Scientist: The target is the phosphate regulon response regulator PhoB from Thermosporothrix: MTSIRQNEEGNPKQKTVLVIEDDTCNAEMLTLMLQQETPYSVISLTEDLEPTYLIRRVREIDPALLLLDYRLPRTTGLELYDRLQAIQELQHIPTIVITAGIERDQQEELEKRKIPLIYKPFEMDDFLRSIEEIIE

The starting minibinder is: MSEEARKNMQEIFKFLLKKIRELSKKEPVYVDDVLDEYREELEEKYGKELAELIINTLKNNFGGKSSPQ

The predicted pose of the binder on its target:
């Protein structure tokens, strides 16, 4: 059973940032930073990161923004993005890929798709600005 | 991870994230310097293992200066 952290607030509905990250500490850090610095609701998925499961969760959550680690246990952020884009109802969901490092050809594939890429370590205000520009 | 460890992890993250933002309002700060300033205090309060884990997580994710807007 996958553990899901959800913040549920009353009306009006908050925009949700969905974090897909297999490292629990990284996921918690991102969640707390976004909660401190933004009005957004944050959901993180850290366990049982099978691609079919992830696609189902993205559909169920319908986030305002998807934050993907590039390296995931059973897939990559790019592969997951391409699978999500193959589903018409999910094409509207903007995605940022976050990584400690990728190869040049991997970076080029992200650039072709115009997927924003954020390298770790990142500057906090640059990161927050990127998120705000995409969601707002 | 135990429930107590998870709660302590959140406390350390919240404290450090808040300090980084508070100090950066006055002048640009290097995140690593802020983290190193509080390392001993956090190690004493929460234990070396947990404090190091959280500090290293922040170092791996945040770099450069944090500046006022």
């Amino acid at each position: 059973m996958t553990s899901i952290r959800q913040n549920e607030e009353g009306n009006p509905k908050q925009k949700t940032v969905l974090v897909i990250e297999d490292d629990t500490c990284n996921a918690e850090m991102l969640t707390l930073m976004l909660q401190q610095e933004t009005p957004y609701s944050v959901i993180s998925l850290t366990e049982d990161l099978e691609p079919t499961y992830l696609i189902r969760r993205v559909r169920e959550i319908d986030p305002a923004l998807l934050l993907l680690d590039y390296r995931l246990p059973r897939t990559t952020g790019l592969e997951l993005y391409d699978r999500l884009q193959a589903i018409q109802e999910l094409q509207h969901i903007p995605t940022i890929v976050i990584t400690a490092g990728i190869e040049r050809d991997q970076q080029e594939e992200l650039e072709k798709r115009k997927i924003p890429l954020i390298y770790k370590p990142f500057e906090m205000d640059d990161f927050l600005r990127s998120i705000e520009e995409i969601i707002e | 991870m135990s429930e107590e460890a998870r709660k302590n992890m959140q406390e350390i993250f919240k404290f450090l994230l808040k300090k980084i933002r508070e100090l950066s309002k006055k002048e640009p700060v290097y995140v690593d310097d802020v983290l190193d300033e509080y390392r001993e205090e956090l190690e004493e309060k929460y234990g070396k293992e947990l404090a190091e884990l959280i500090i290293n997580t922040l170092k791996n994710n945040f770099g450069g200066k944090s500046s006022p807007q």

Colleague: Every structure, and every verdict on whether binding rises, falls or holds, is computed rather than measured.

Scientist: Binder Gln10 hydrogen-bonds to target Glu28 and touches Leu32, while binder Ile20 grazes Met124. Does Gln10His+Ile20Val cost us any binding?

Colleague: Yes, predicted binding drops. His10 keeps the hydrogen bond but stops resting against Glu28, and Val20 has no steady contact. Either loss could matter.

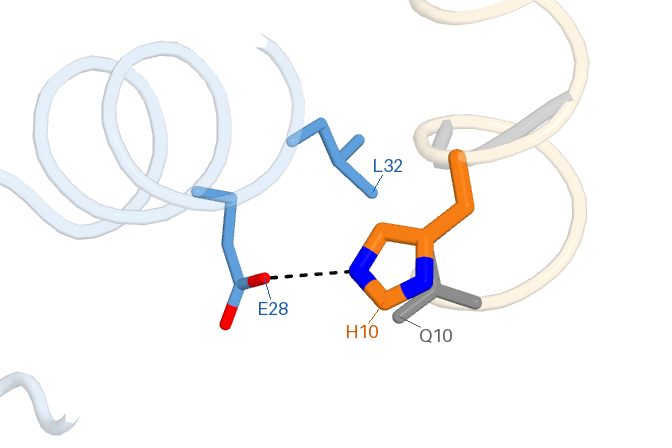
Gln10His beside target Glu28 and Leu32, with the old side chain gray, the new one orange and target residues blue. Each close-up shows one of several predicted models, with close polar atoms joined by dashes; the text follows the consensus of the predictions, so the two can differ.

Scientist: Back at Gln10, and with binder Gln69 making no steady contact, what's Gln10Asn+Gln69Tyr likely to do to binding?

Colleague: Likely diminish it. Asn10 retains target Glu28 and Leu32, and Tyr69 stays free, so the contacts don't explain it.

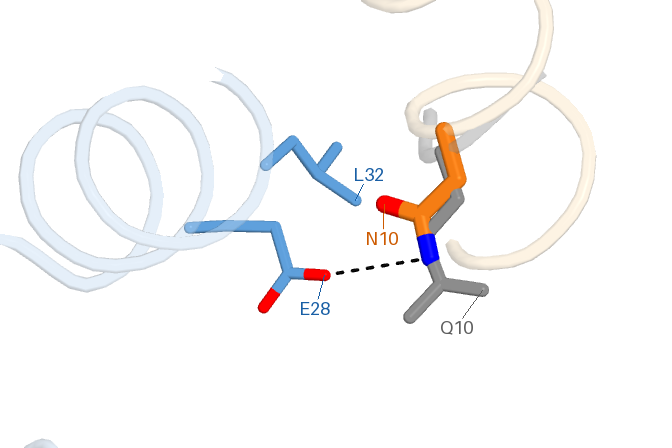
Gln10Asn beside target Glu28 and Leu32.

Scientist: Binder Asn61 hydrogen-bonds to target Asn26, and both it and Gly63 bond backbone to backbone with target Phe122. Does Asn61Glu+Gly63Ala make the association less stable?

Colleague: Yes, far less stable in the prediction. The backbone bonds persist and Glu61 forms a salt bridge with target Lys120, but the Asn26 bond disappears. Alanine may also constrain the loop.

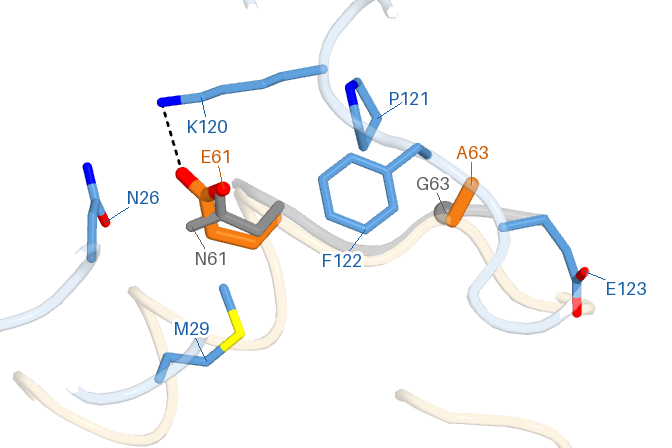
Asn61Glu+Gly63Ala near target Asn26, Lys120 and Phe122.

Scientist: Binder Phe13 touches target Cys25, Glu28, Met29 and Leu32; Phe62 touches target Met29, Met33, Phe122 and Met124. Does binding survive Phe13His+Phe62Tyr intact?

Colleague: No, it is predicted to weaken sharply. No reliable arrangement emerges, so I can only suspect that these greasy surfaces disfavor polar groups.

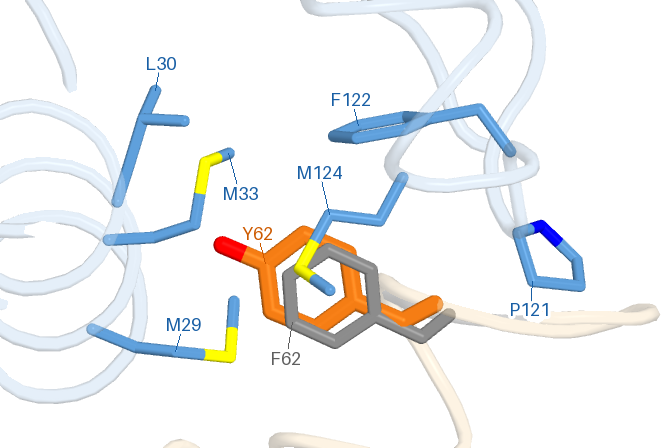
Phe62Tyr with target Met29, Met33, Phe122 and Met124.

Scientist: Binder Leu58 only brushes target Met29. With Leu58Phe+Phe62Gly, would binding get stronger?

Colleague: No, it would be expected to weaken greatly. Phe58 settles against Met29, but Gly62 hardly reaches the target, probably leaving the hydrophobic patch uncovered.

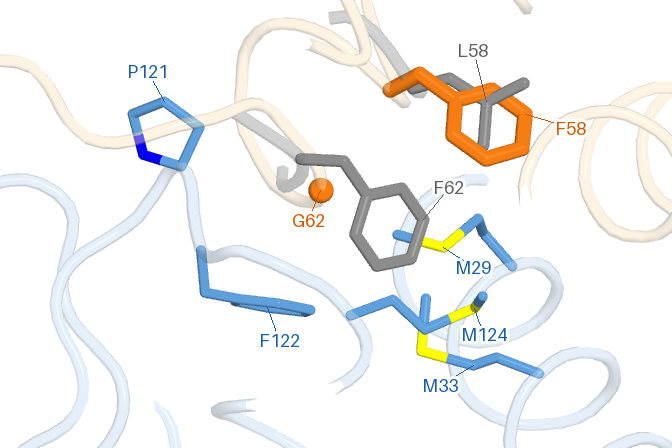
Leu58Phe+Phe62Gly near target Met29, Met33 and Phe122.

Scientist: Binder Leu53 rests on target Cys25. Tell me plainly whether Leu53Val+Phe62Trp helps or harms binding.

Colleague: Harms, by prediction. Val53 only skims Cys25, and Trp62 keeps target Met33 and Met124 but loses Met29 and Phe122. The larger ring may fit poorly.

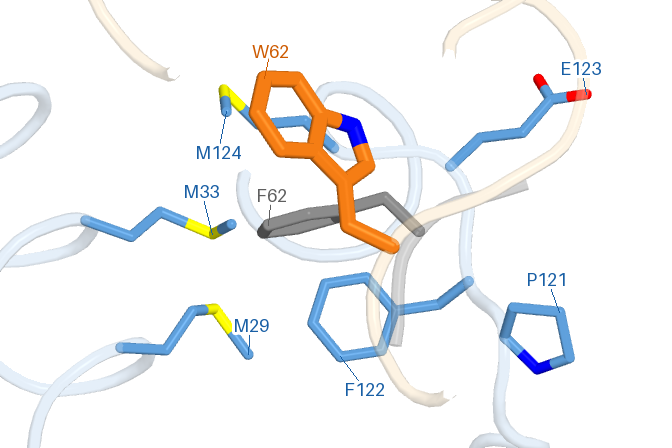
Phe62Trp near target Met33, Phe122 and Met124.

Scientist: Binder Lys65 grazes target Glu123. Does Phe62Trp+Lys65Pro cost us anything?

Colleague: Yes, computed binding falls. Pro65 has no steady contact, and Trp62 again holds only target Met33 and Met124. That repetition casts suspicion on tryptophan without isolating it.

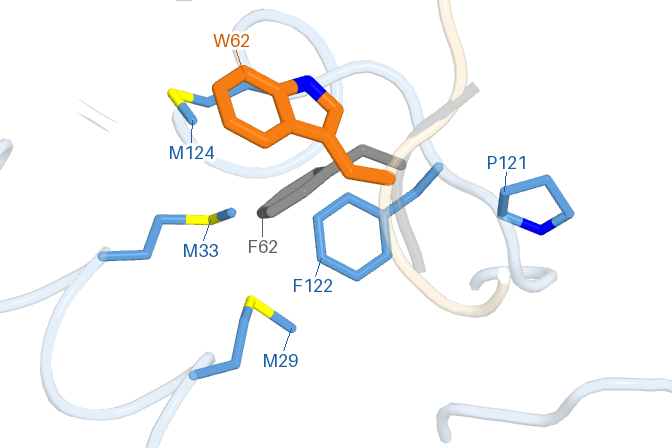
Phe62Trp with target Met29, Met33 and Met124.

Scientist: On the binder's first helix, Leu17 lies against target Leu32 and Met33. What's Leu17Asn+Leu53Val likely to do to binding?

Colleague: Likely diminish it severely. Asn17 hydrogen-bonds to target Gln36 and Glu37, while Val53 leaves Cys25. Polar bonds apparently don't repay the lost hydrophobic contact.

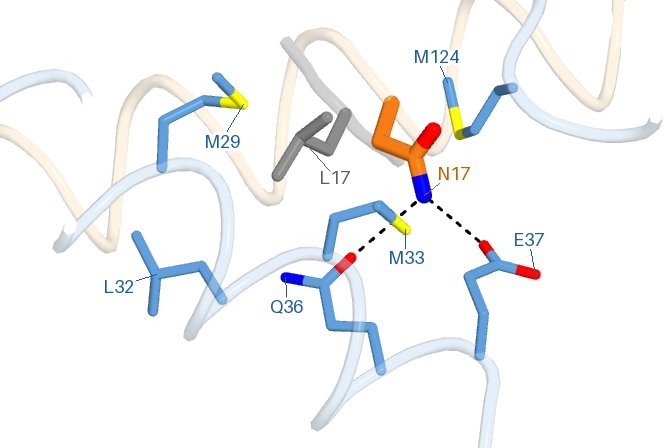
Leu17Asn near target Leu32, Met33, Gln36 and Glu37.

Scientist: Binder Arg21 forms salt bridges with target Glu37 and Asp125. Does Arg21Phe+Gln69Trp destabilize the association?

Colleague: Yes, the modelled association is less stable. Phe21 touches target Met33, Glu37, Met124 and Leu128, and Trp69 stays free. Losing the salt bridges, along with binder Gly63's backbone bond, may outweigh that packing.

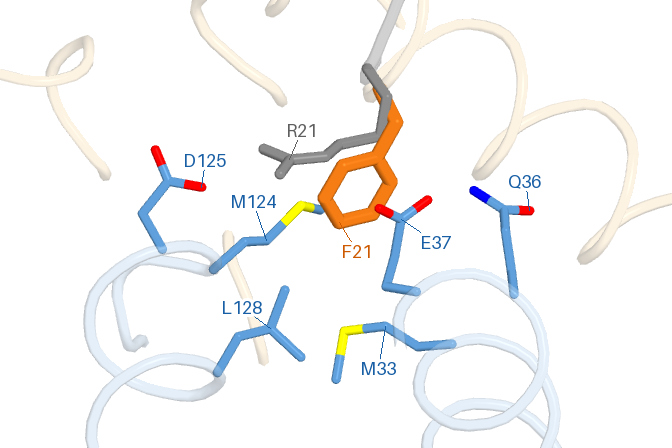
Arg21Phe near target Glu37, Met124, Asp125 and Leu128.

Scientist: Binder Asn60 skims target Lys120 and Pro121, as Leu58 does Met29. Does binding survive Leu58Phe+Asn60Glu intact?

Colleague: Yes, and it is predicted to improve, so this mutant replaces the start as the parent sequence. Binder Phe58 and Thr57 now press against target Met29, and the binder's tail gains hydrogen bonds to Glu123 and Asp125. Glu60 remains peripheral. Better coverage of Met29 is plausible, though either mutation could contribute.

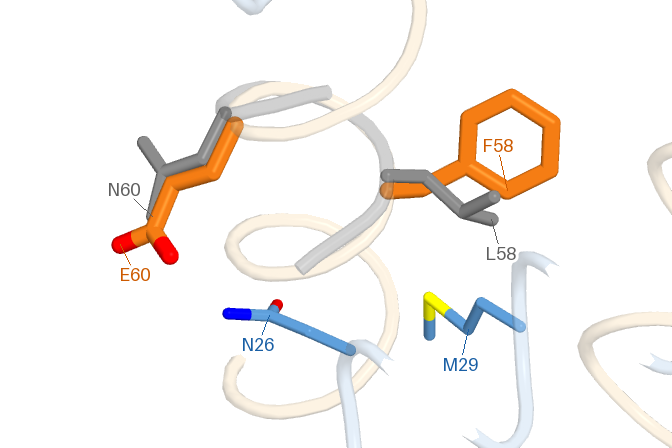
Leu58Phe+Asn60Glu beside target Asn26 and Met29.

Scientist: In this parent sequence, Asn61 still bonds to target Asn26, and Phe62 covers the hydrophobic patch. Would Asn61Leu+Phe62Arg strengthen binding?

Colleague: No, predicted binding weakens greatly. Leu61 adds hydrophobic contacts but loses the Asn26 bond, and Arg62 keeps only target Met33 and Met124. A charge probably suits that patch poorly.

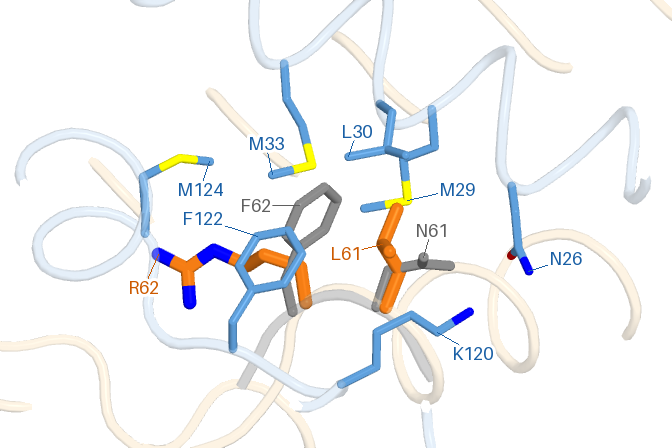
Asn61Leu+Phe62Arg near target Asn26, Met33, Phe122 and Met124.

Scientist: Binder Leu17 now touches target Met33, Gln36 and Met124, and Arg21 retains its salt bridges. Does Leu17Ala+Arg21Glu help or harm?

Colleague: It harms predicted binding. Ala17 merely grazes Gln36, and Glu21 has no steady partner. Alanine seems too short, and the target's acids may repel glutamate.

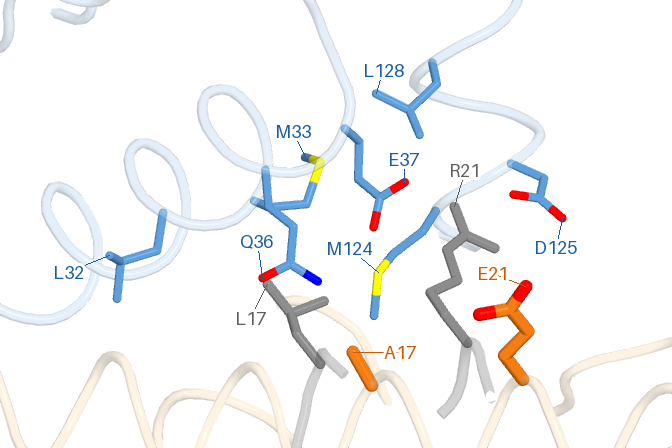
Leu17Ala+Arg21Glu near target Met33, Gln36, Glu37 and Asp125.

Scientist: Binder Gly64 brushes target Glu123, just past Asn61's bond to Asn26. Does Asn61Ile+Gly64Lys make the association less stable?

Colleague: Yes, much less, as modelled. Ile61 touches Asn26 without hydrogen-bonding, Lys64 makes only glancing contact, and binder Gly63 loses its backbone bond. Each Asn61 replacement sacrifices the Asn26 bond, suggesting it matters, though none comes alone.

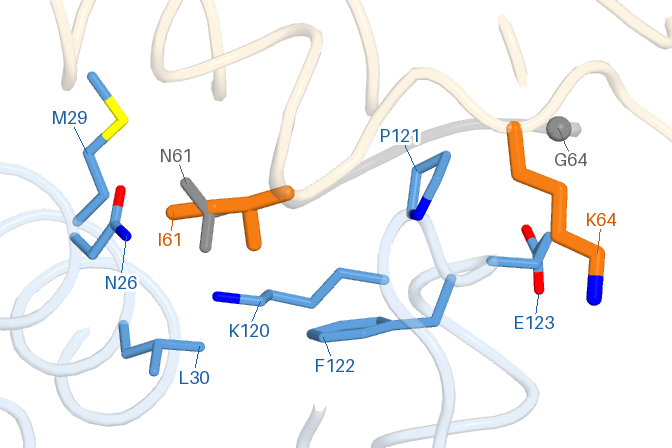
Asn61Ile+Gly64Lys near target Asn26, Phe122 and Glu123.

Scientist: Binder Lys59 grazes target Pro121, and Gln69 now hydrogen-bonds to target Asp125. What's Lys59Arg+Gln69Ser likely to do to binding?

Colleague: Likely diminish it. Arg59 stays marginal, while Ser69 loses Asp125 and binder Lys65 loses its bond to Glu123. A looser tail may be responsible.

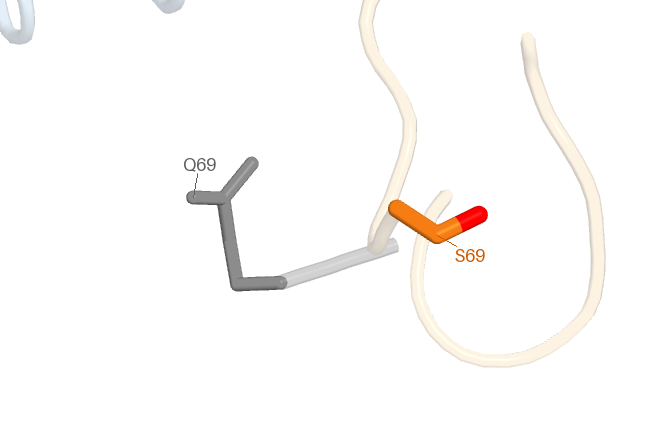
Gln69Ser, with the old binder laid onto the new pose and no target residue close enough to draw.

Scientist: Binder Phe58 rests on target Met29, and Glu60 skims target Asn26, Lys120 and Pro121. Does Phe58Arg+Glu60Asp destabilize the association?

Colleague: Yes, the computed loss is large. Arg58 still reaches Met29 and Asp60 stays peripheral, so contacts explain little. Burying a charge against methionine may be costly.

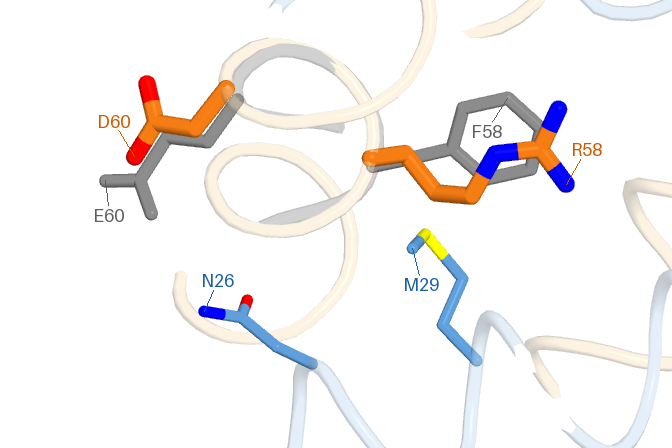
Phe58Arg+Glu60Asp beside target Asn26 and Met29.

Scientist: Binder Phe13 now touches target Met29, Leu32 and Met33, sharing both methionines with Phe62. Does binding survive Phe13Ile+Phe62Leu intact?

Colleague: Yes, and predicted binding improves, making this the parent sequence. Ile13 meets target Glu28, Met29 and Leu32, Leu62 keeps all of Phe62's partners, and binder Asn61 gains a hydrogen bond to target Lys120. Smaller hydrophobic side chains may seat better, though I can't separate their effects.

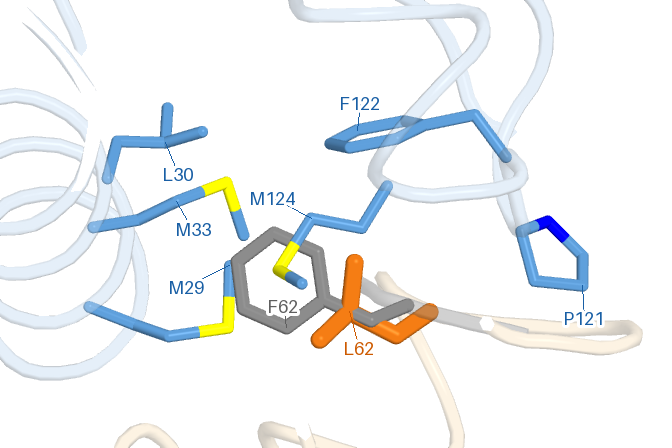
Phe62Leu among target Met29, Met33, Phe122 and Met124.

Scientist: Binder Lys14 lies against target Leu32, and Gly64 still brushes Glu123. Would Lys14Ile+Gly64Asp strengthen binding?

Colleague: No, predicted binding stays about the same, so the parent sequence stands. Ile14 and Asp64 keep those same contacts, suggesting some tolerance at both positions.

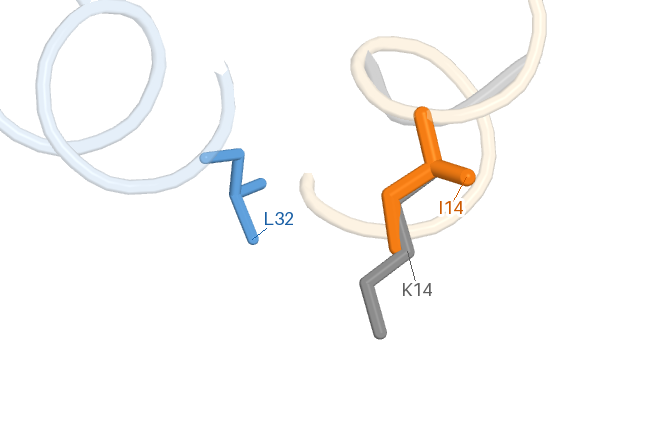
Lys14Ile beside target Leu32.

Scientist: Binder Gln10 bonds to target Glu28, while the binder's own Glu37, on its second helix, has no steady target contact. Does Gln10Lys+Glu37Lys help or harm?

Colleague: Neither, really, by prediction, and it isn't kept. Lys10 touches target Glu28 and Leu32 without the hydrogen bond, and Lys37 stays free. Attraction between opposite charges might compensate.

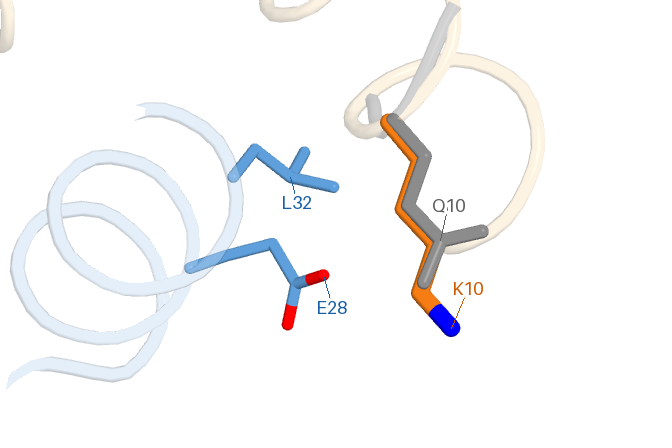
Gln10Lys beside target Glu28 and Leu32.

Scientist: Which design comes out best overall?

Colleague: The one carrying Phe13Ile+Leu58Phe+Asn60Glu+Phe62Leu, with a confidently modelled interface and far better predicted binding than the start: MSEEARKNMQEIIKFLLKKIRELSKKEPVYVDDVLDEYREELEEKYGKELAELIINTFKENLGGKSSPQ

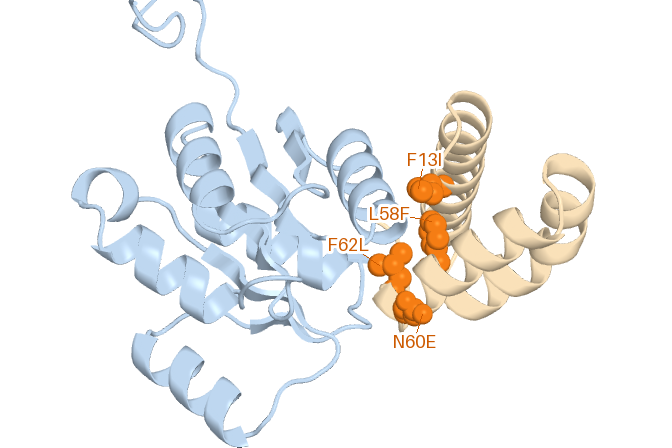
The final complex, with the target pale blue, the binder pale orange and side chains that differ from the start as orange spheres.

Scientist: What does this target want from a binder?

Colleague: The predictions favor hydrophobic coverage of target Met29, Leu32, Met33, Phe122 and Met124, supplied by binder Ile13, Leu17, Phe58 and Leu62, with Leu53 against target Cys25. Fit seems to count more than size: position 62 accommodates leucine or phenylalanine, whereas mutants with tryptophan or glycine fare worse.

Around that core, they favor specific polar partners: binder Arg21 for target Glu37 and Asp125, Asn61 for target Asn26 and Lys120, and the backbones of Asn61 and Gly63 for target Phe122. Binder positions 10, 14 and 64 accept some changes.

Since the mutations come in pairs, these preferences are inferences. Still, the predictions argue against putting polar or charged groups in the hydrophobic core, shortening Leu17, or trading Arg21 or Asn61 for extra greasy contact.